Mutating a nanobody against a putative CheY protein

The target is the putative chemotaxis protein CheY from Candidatus Nitrosarchaeum limnium.

Target sequence: MGITAIIIEDDYELCEVEKELLELNEIVVLAIGNNGQEAVELYQKFKPDIVLMDVRMPNYDGIYGIENIRKFDPKSKIIMITAESNDDTIQKINELKASALILKPFDAAKLFKTIDGLFSKTEI

Starting nanobody, numbered sequentially along the chain: DVQLQESGGGLVQAGGSLRLSCAASGSILSFLAVGWWRQAPGKEREFVARIISTGKIRLADSVKGRFTISIDSAENTLALQMNRLKPEDTAVYYCFAVGRRSYWGQGTQVTVSS

Structure prediction before any mutation:
């Protein structure tokens, strides 16, 4: 009965922790992918409510992922997650209108507030 | 760069106990998760235990009731208390932490003799 998500991250342990955090808040993780090309494929297949996507991944990165998802679904809700971004990367993510950007390391409260903000209006 | 150092491994008789520790170069409470994996010779590595930043603990079914995972914030260490050890618990035990990515220690050998 909850929000559906896919996780796109190449670090296995981080994927497992992200999945556990989402599931603790009744978010259903439909699939896990390891690069930006899988992000596009899994998005088309599962049509999740949100995508959690790491920026830096080998081969097809998160920038590739958001660019290509947005070409056919401009309303996609994509949370970009990055360990560190230079100004050029942050500017690119902003130009692609990522739904949110989270810096690693992050805590569970930050993740949940970010998700809540995408699906509900914050009062006061 | 995060550095993790395990200690406390060794040889123990079946039924005995060991306490593993993992020291981190940064604050252990700053990680999204910390935990333990193990790998026996010739086998795939196996999840043992994890604490996530919410405080929730997960233990593998094979160790529930026997192992306890905890954080000592004053000493900045992660611990694994292993009780009622069995020969099947023989493995190299690895500390891990999840932050910007996953980080792993070099491992400590635990050997349980019958």

Every structure and binding effect described here is predicted by computation rather than measured in a laboratory.

1. Q: What happens when the nanobody takes K56→R in its CDR2 loop together with R100→S and S102→L in CDR3? A: It is expected to be a much weaker binder, so the starting design remains the incumbent, the best so far. In that design, K56 forms a salt bridge with target E20 and rests against target L24. R100 lies against target A83 and K104, with a backbone hydrogen bond to the latter, while S102 hydrogen-bonds to target D11 and touches target E13. The variant cannot be placed reliably on the target, and this round cannot separate the effects of its mutations.

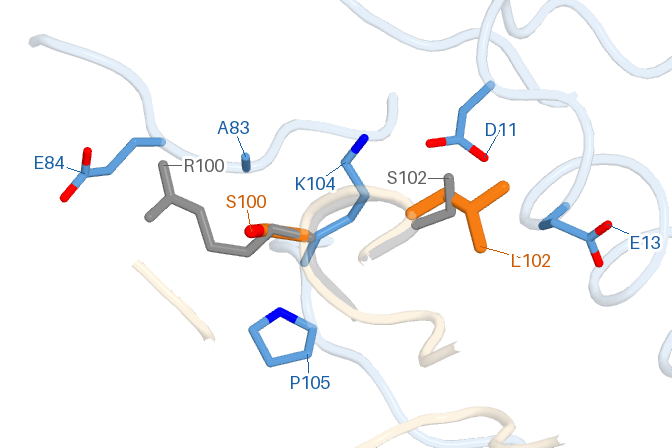
R100→S and S102→L are overlaid on the earlier pose, with old side chains in gray, new ones in orange, and target residues including D11, E13, A83 and K104 in blue. Here and below, any dashes link polar atoms that lie close in one sampled model; a bond that most other predictions lack is treated as absent in the text.

2. Q: What does T54→D do in CDR2? A: The prediction is a weaker binder, and T54 stays. Threonine only grazes target L21, L24 and A108, and aspartate grazes just L21. Elsewhere, binder I52 gains contact with target L21, and binder R58 settles against target E20. One possible explanation for the loss is that a charged group is costly to hold beside a nonpolar patch.

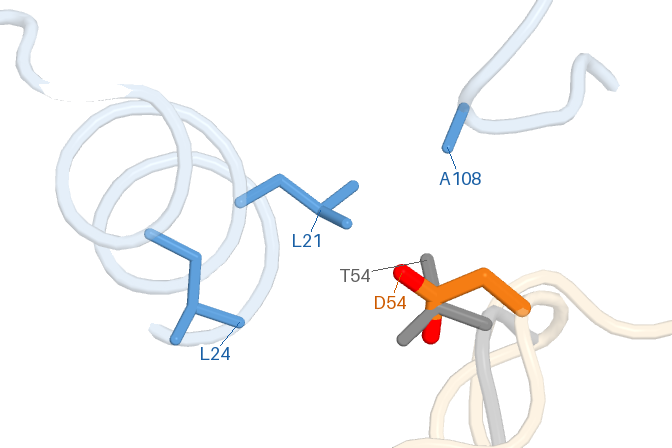
T54→D is shown with target L21, L24 and A108.

3. Q: How does V98→I in CDR3 fare? A: This variant is expected to bind much more weakly and is set aside. V98 sits against E13 and L14 on a target helix, and with isoleucine no dependable binding geometry emerges. Since the mutation adds only a methylene group, the result suggests there is little spare room here.

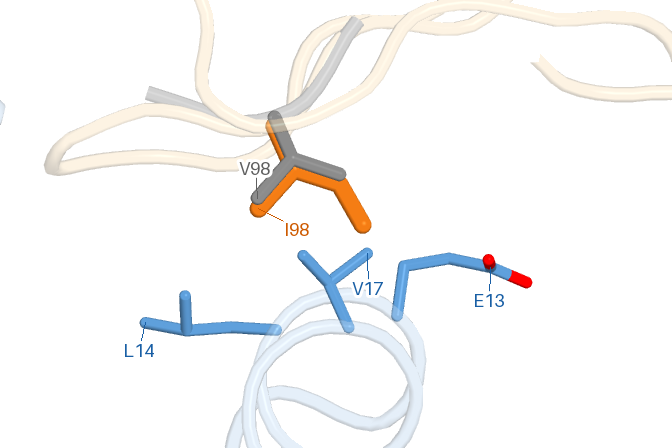
V98→I is overlaid on the earlier pose beside target E13, L14 and V17.

4. Q: What about R100→K in CDR3? A: Predicted binding is about the same, and the incumbent keeps R100. Lysine preserves the contacts with target A83 and K104, including the backbone hydrogen bond to K104, and also reaches target P105. Arginine's particular head group therefore seems dispensable.

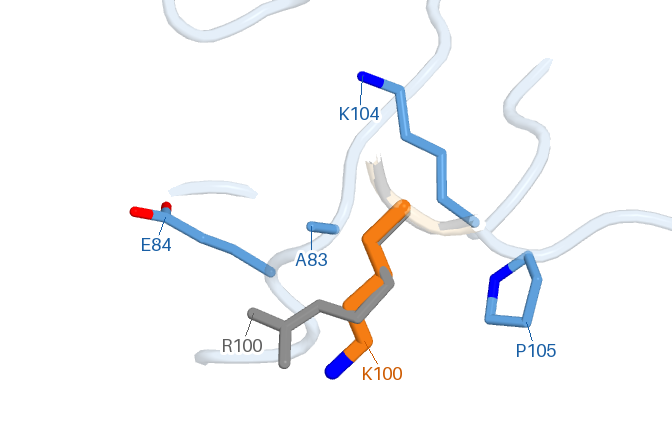
R100→K appears with target A83, E84, K104 and P105.

5. Q: What follows from S102→G in CDR3? A: A much weaker binder is expected, so the incumbent stands. Serine hydrogen-bonds to target D11 through both backbone and side chain, and leans on target E13. The glycine variant has no trustworthy modelled position. Glycine removes the hydroxyl and makes the backbone more flexible, and either could matter.

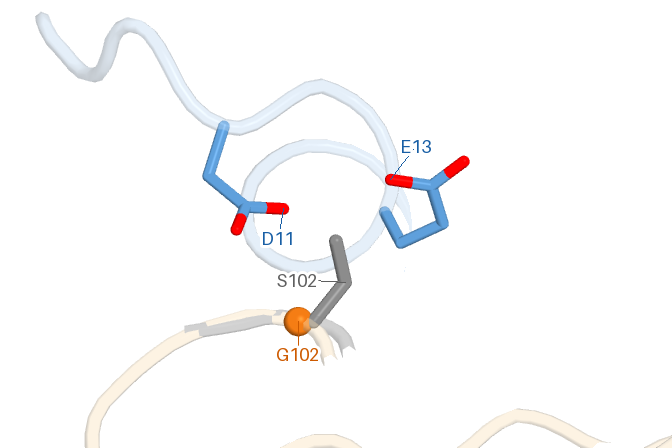
S102→G is shown beside target D11 and E13.

6. Q: How does the same position respond to S102→V? A: The nanobody is expected to be a weaker binder, and serine is retained. Valine could offer nonpolar surface to target E13, but its side chain cannot hydrogen-bond to target D11. The bound arrangement is uncertain, so contacts cannot explain why the setback is milder than with glycine.

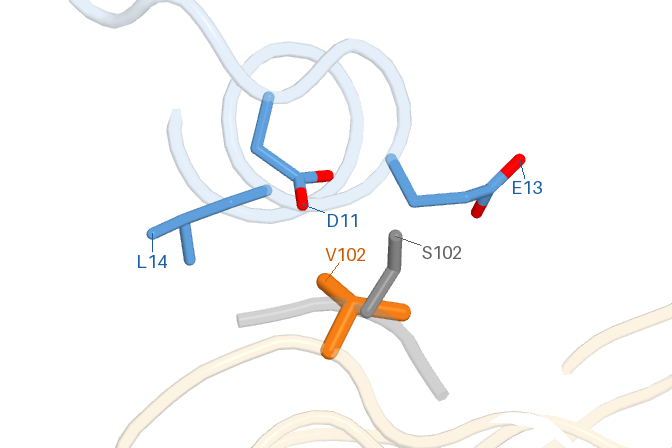
S102→V is drawn with target D11, E13 and L14.

7. Q: And S102→A? A: Alanine gives a much weaker predicted binder and is dropped. Again the complex cannot be modelled with confidence, but the comparison is a clean one, because alanine is serine without its hydroxyl. That points to the side-chain hydrogen bond with target D11 as an important part of what S102 provides.

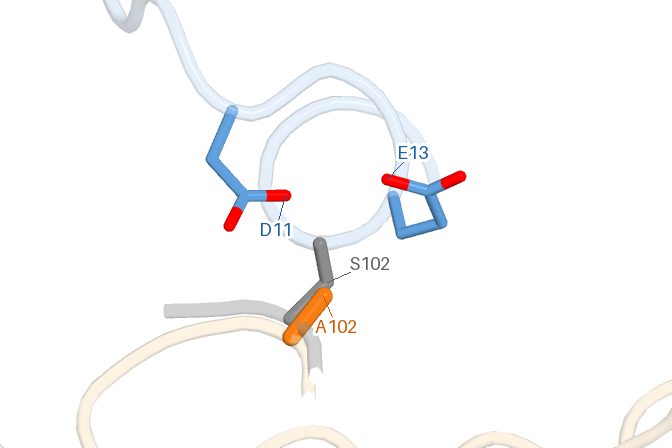
S102→A appears next to target D11 and E13.

8. Q: What does V98→L do in CDR3? A: It is expected to make a weaker binder, leaving the incumbent in place. Valine's fit against target E13 and L14 gives way to an unresolved placement. Leucine costs less than isoleucine did, but both results are consistent with a site that suits the smaller valine.

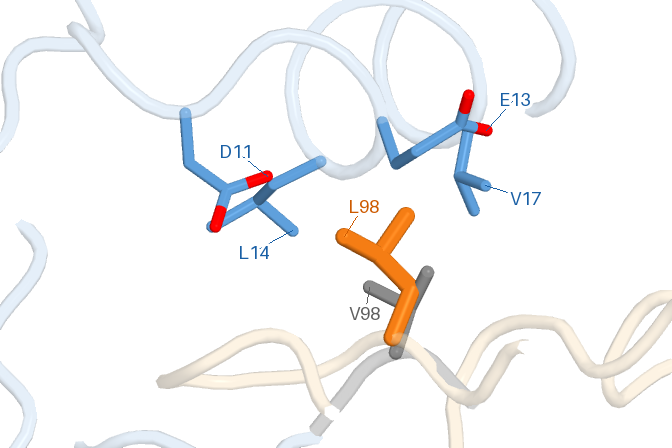
V98→L is overlaid on the earlier pose near target D11, E13, L14 and V17.

9. Q: What comes of G99→W in CDR3? A: The variant is expected to be a stronger binder and becomes the incumbent. Glycine only skims target K104 and P105, whereas tryptophan lies against P105. Aromatic rings often pair well with the ring of a proline, and that added nonpolar contact plausibly accounts for the gain.

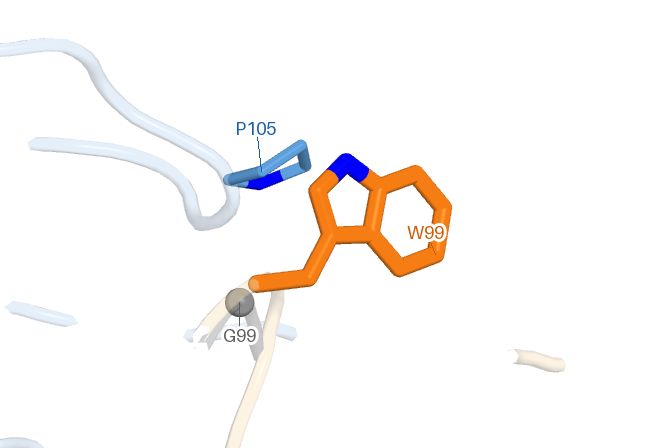
G99→W is shown with target P105.

10. Q: With W99 in place, how does S102→E fare? A: Binding is predicted to be much weaker, and S102 stays. Glutamate keeps the backbone hydrogen bond to target D11 and adds hydrogen bonds to the backbone of target Y12 and E13, but it also presses a negative charge against the acidic D11. Elsewhere, binder L32, I52 and R100 lose their contacts with target D107, E20 and P105, respectively. Charge repulsion and a disturbed fit probably outweigh the new bonds.

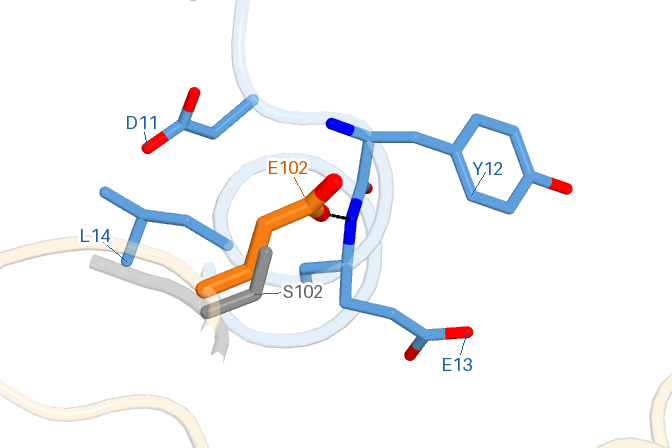
S102→E is drawn among target D11, Y12, E13 and L14.

11. Q: What about the opposite charge, S102→R? A: This too is expected to be a much weaker binder, and it is not kept. Arginine might seem a natural partner for target D11 and E13, yet no reliable complex replaces the one serine supports. Taken together, the substitutions suggest that this site needs a small hydrogen-bonding side chain more than a complementary charge.

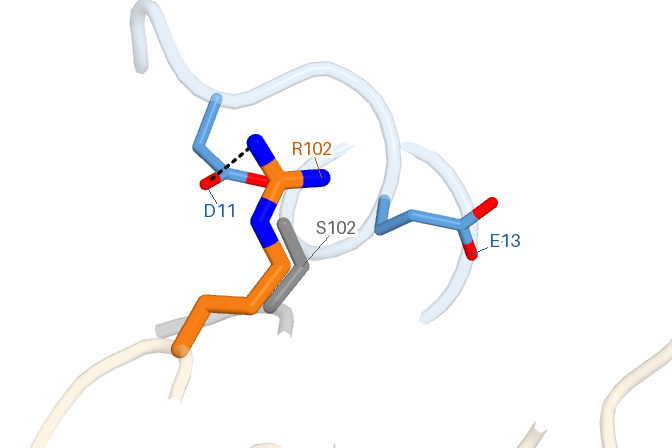
S102→R appears with target D11 and E13.

12. Q: What does R100→I do in CDR3? A: It yields a stronger predicted binder, and the new incumbent carries both W99 and I100. In the W99 design, R100 touches target K104 and P105 but lacks its original backbone hydrogen bond to K104. Isoleucine holds those contacts and restores the bond. Its branched side chain may steady the loop, and removing a positive charge near a target lysine may also help, which would fit the neutral result of R100→K.

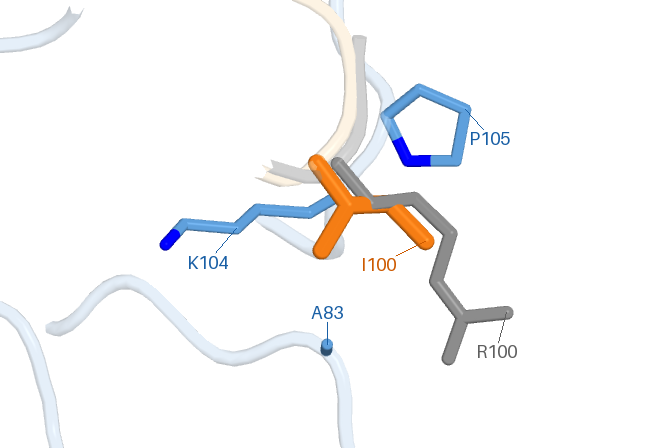
R100→I is shown beside target A83, K104 and P105.

13. Q: What happens when A33→G in CDR1 is combined with S53→Q and K56→S in CDR2? A: The combination is expected to be a stronger binder, and all three mutations join the incumbent. G33 only brushes target V17, where alanine made firm contact. Q53 reaches target D107 and hydrogen-bonds to the backbone of target A108, which serine hardly touched. S56 hydrogen-bonds to target E20, replacing lysine's salt bridge and giving up its contact with target L24. Meanwhile, binder V98 gains target V17, and binder L32 loses target V17 and L21. Glutamine's longer reach is an appealing explanation, but no single mutation can be credited.

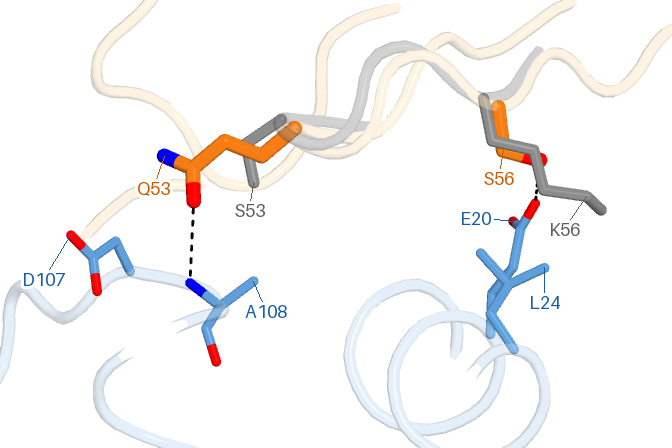
K56→S and S53→Q are drawn with target E20, L24, D107 and A108.

14. Q: How do L32→V in CDR1, R50→E in CDR2 and R101→A in CDR3 fare together? A: The expected result is a much weaker binder, so none is carried forward. In the incumbent, L32 rests against target F106 and D107, R50 forms salt bridges with target E13 and E20, and R101 makes only glancing contact with target D11. The variant has no well-defined placement. Reversing a charge between target glutamates is the likeliest cause, although this round does not isolate it.

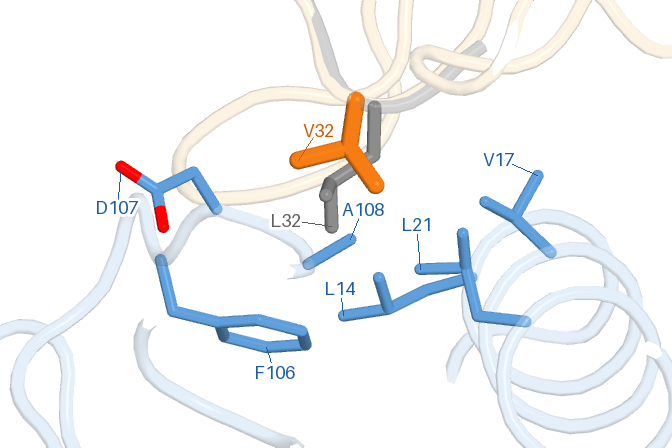
L32→V is shown with target residues including V17, L21, F106 and D107.

15. Q: What does V34→I do in CDR1? A: The variant is expected to bind about as well as the incumbent, which keeps V34. Neither side chain makes a lasting contact with the target, so this conservative mutation probably leaves the binding surface much as it was.

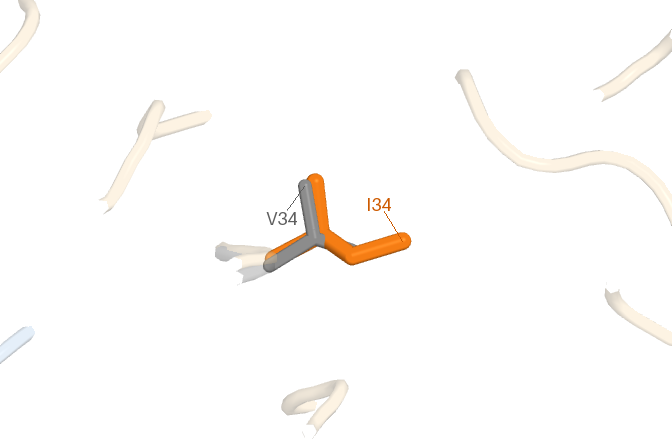
V34→I is shown with no target residue close enough to draw.

16. Q: What comes of L32→F in CDR1? A: A much weaker binder is predicted, and leucine stays. Phenylalanine retains the contacts with target F106 and D107 and adds target L14, V17 and L21. These contacts do not explain the loss. The rigid ring may strain the loop or crowd the interface, and touching more of the target evidently does not guarantee a better fit.

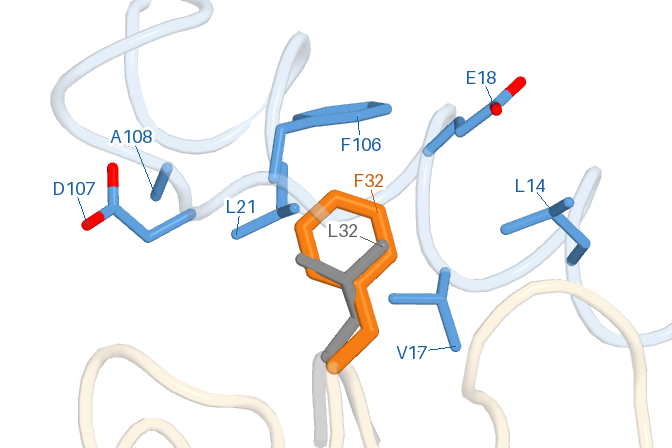
L32→F appears among target residues including L14, V17, L21, F106 and D107.

17. Q: What about L32→P, S56→L and V98→L, one in each CDR? A: Together they are expected to make a much weaker binder, and the incumbent holds. P32 touches target P105 instead of F106 and D107. L56 trades the hydrogen bond with target E20 for contact with target L24, while L98 keeps valine's partners, target E13, L14 and V17. Elsewhere, binder R50 gains target V17, binder R58 forms a salt bridge with target E20, and binder I100 exchanges target P105 for A83. V98→L was already unfavorable alone, and proline may distort CDR1, but each mutation's share is unknown.

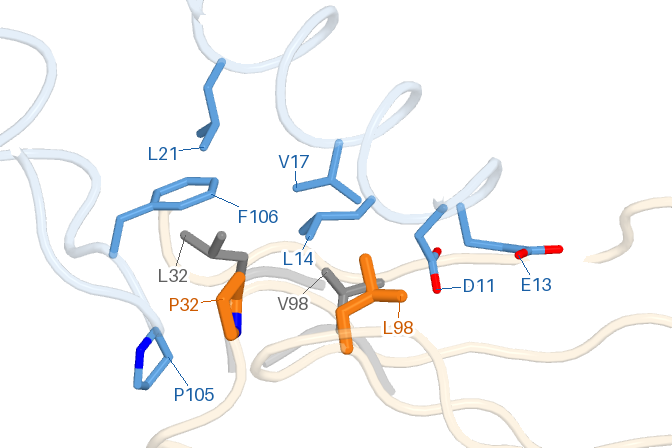
V98→L and L32→P are drawn with target residues including E13, L14, V17, P105 and F106.

18. Q: How does G33→R in CDR1 fare? A: The nanobody is expected to bind much more weakly, so G33 is retained. Where glycine just skims target V17, arginine lies against it and forms salt bridges with target E13 and E20. Binder L32 also regains target V17. However, binder I52 loses target L21, binder V98 loses target V17, and binder S56 no longer hydrogen-bonds to target E20. The bulky arginine may displace useful neighbors to reach glutamates that binder R50 already engages.

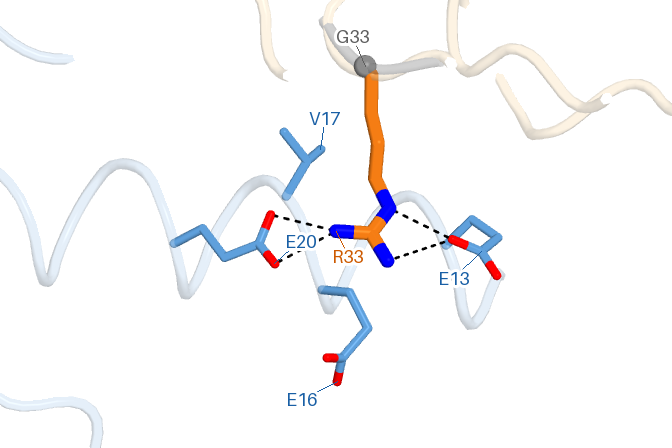
G33→R is shown with target E13, E16, V17 and E20.

19. Q: What follows from G33→S in CDR1, S56→T in CDR2 and V98→I in CDR3? A: The prediction is a weaker binder, and the incumbent is unchanged. S33 makes firmer contact with target V17, while T56 touches target L24 and gives up the hydrogen bond to target E20. I98 keeps target E13 and L14 but loses V17, and binder F96 and S102 no longer rest against target E13. Each mutation adds a little bulk, which may collectively ease the nanobody away from the helix.

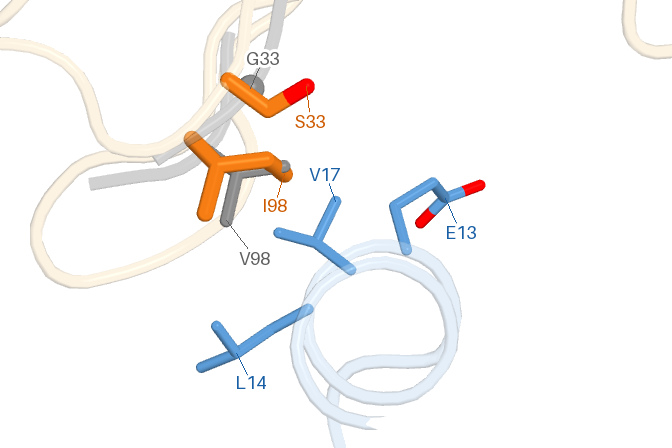
V98→I and G33→S appear beside target E13, L14 and V17.

The best design overall is the incumbent from round 13, carrying A33→G, S53→Q, K56→S, G99→W and R100→I. It is expected to be a much stronger binder than the starting nanobody, with moderate confidence in its modelled interface.

Final sequence: DVQLQESGGGLVQAGGSLRLSCAASGSILSFLGVGWWRQAPGKEREFVARIIQTGSIRLADSVKGRFTISIDSAENTLALQMNRLKPEDTAVYYCFAVWIRSYWGQGTQVTVSS

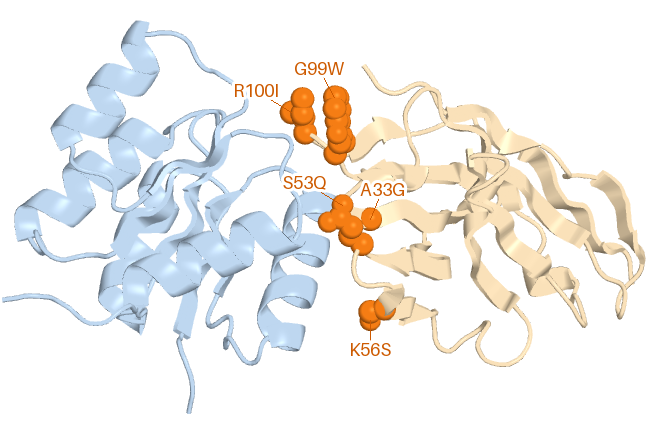
The whole final complex shows the target in pale blue and the binder in pale orange, with side chains that differ from the start as orange spheres.

Against the target's acidic stretch from D11 to E20, the predictions favor a close fit and well-placed polar groups. The clearest preferences are serine at binder position 102, hydrogen-bonded to target D11, and valine at binder position 98, against target E13, L14 and V17. Binder R50 supplies a positive charge for target E13 and E20, and the best design has small residues at 33 and 56, though those choices arrived as part of a group. The binder's aromatic W37, F96 and W104 gather around target E13, and its I52 meets target V17, E20 and L21, but none of these was mutated.

Along the target loop from K104 to D107, the predictions favor nonpolar binder side chains: tryptophan at 99 against target P105, isoleucine at 100 with its backbone hydrogen bond to target K104, and leucine at 32 against target F106 and D107. Binder Q53 adds a polar link to the backbone of target A108. The predictions argue against replacing the binder's S102, enlarging its V98, or giving it phenylalanine at 32, arginine at 33 or aspartate at 54. A negative charge at binder position 50 is probably best avoided too.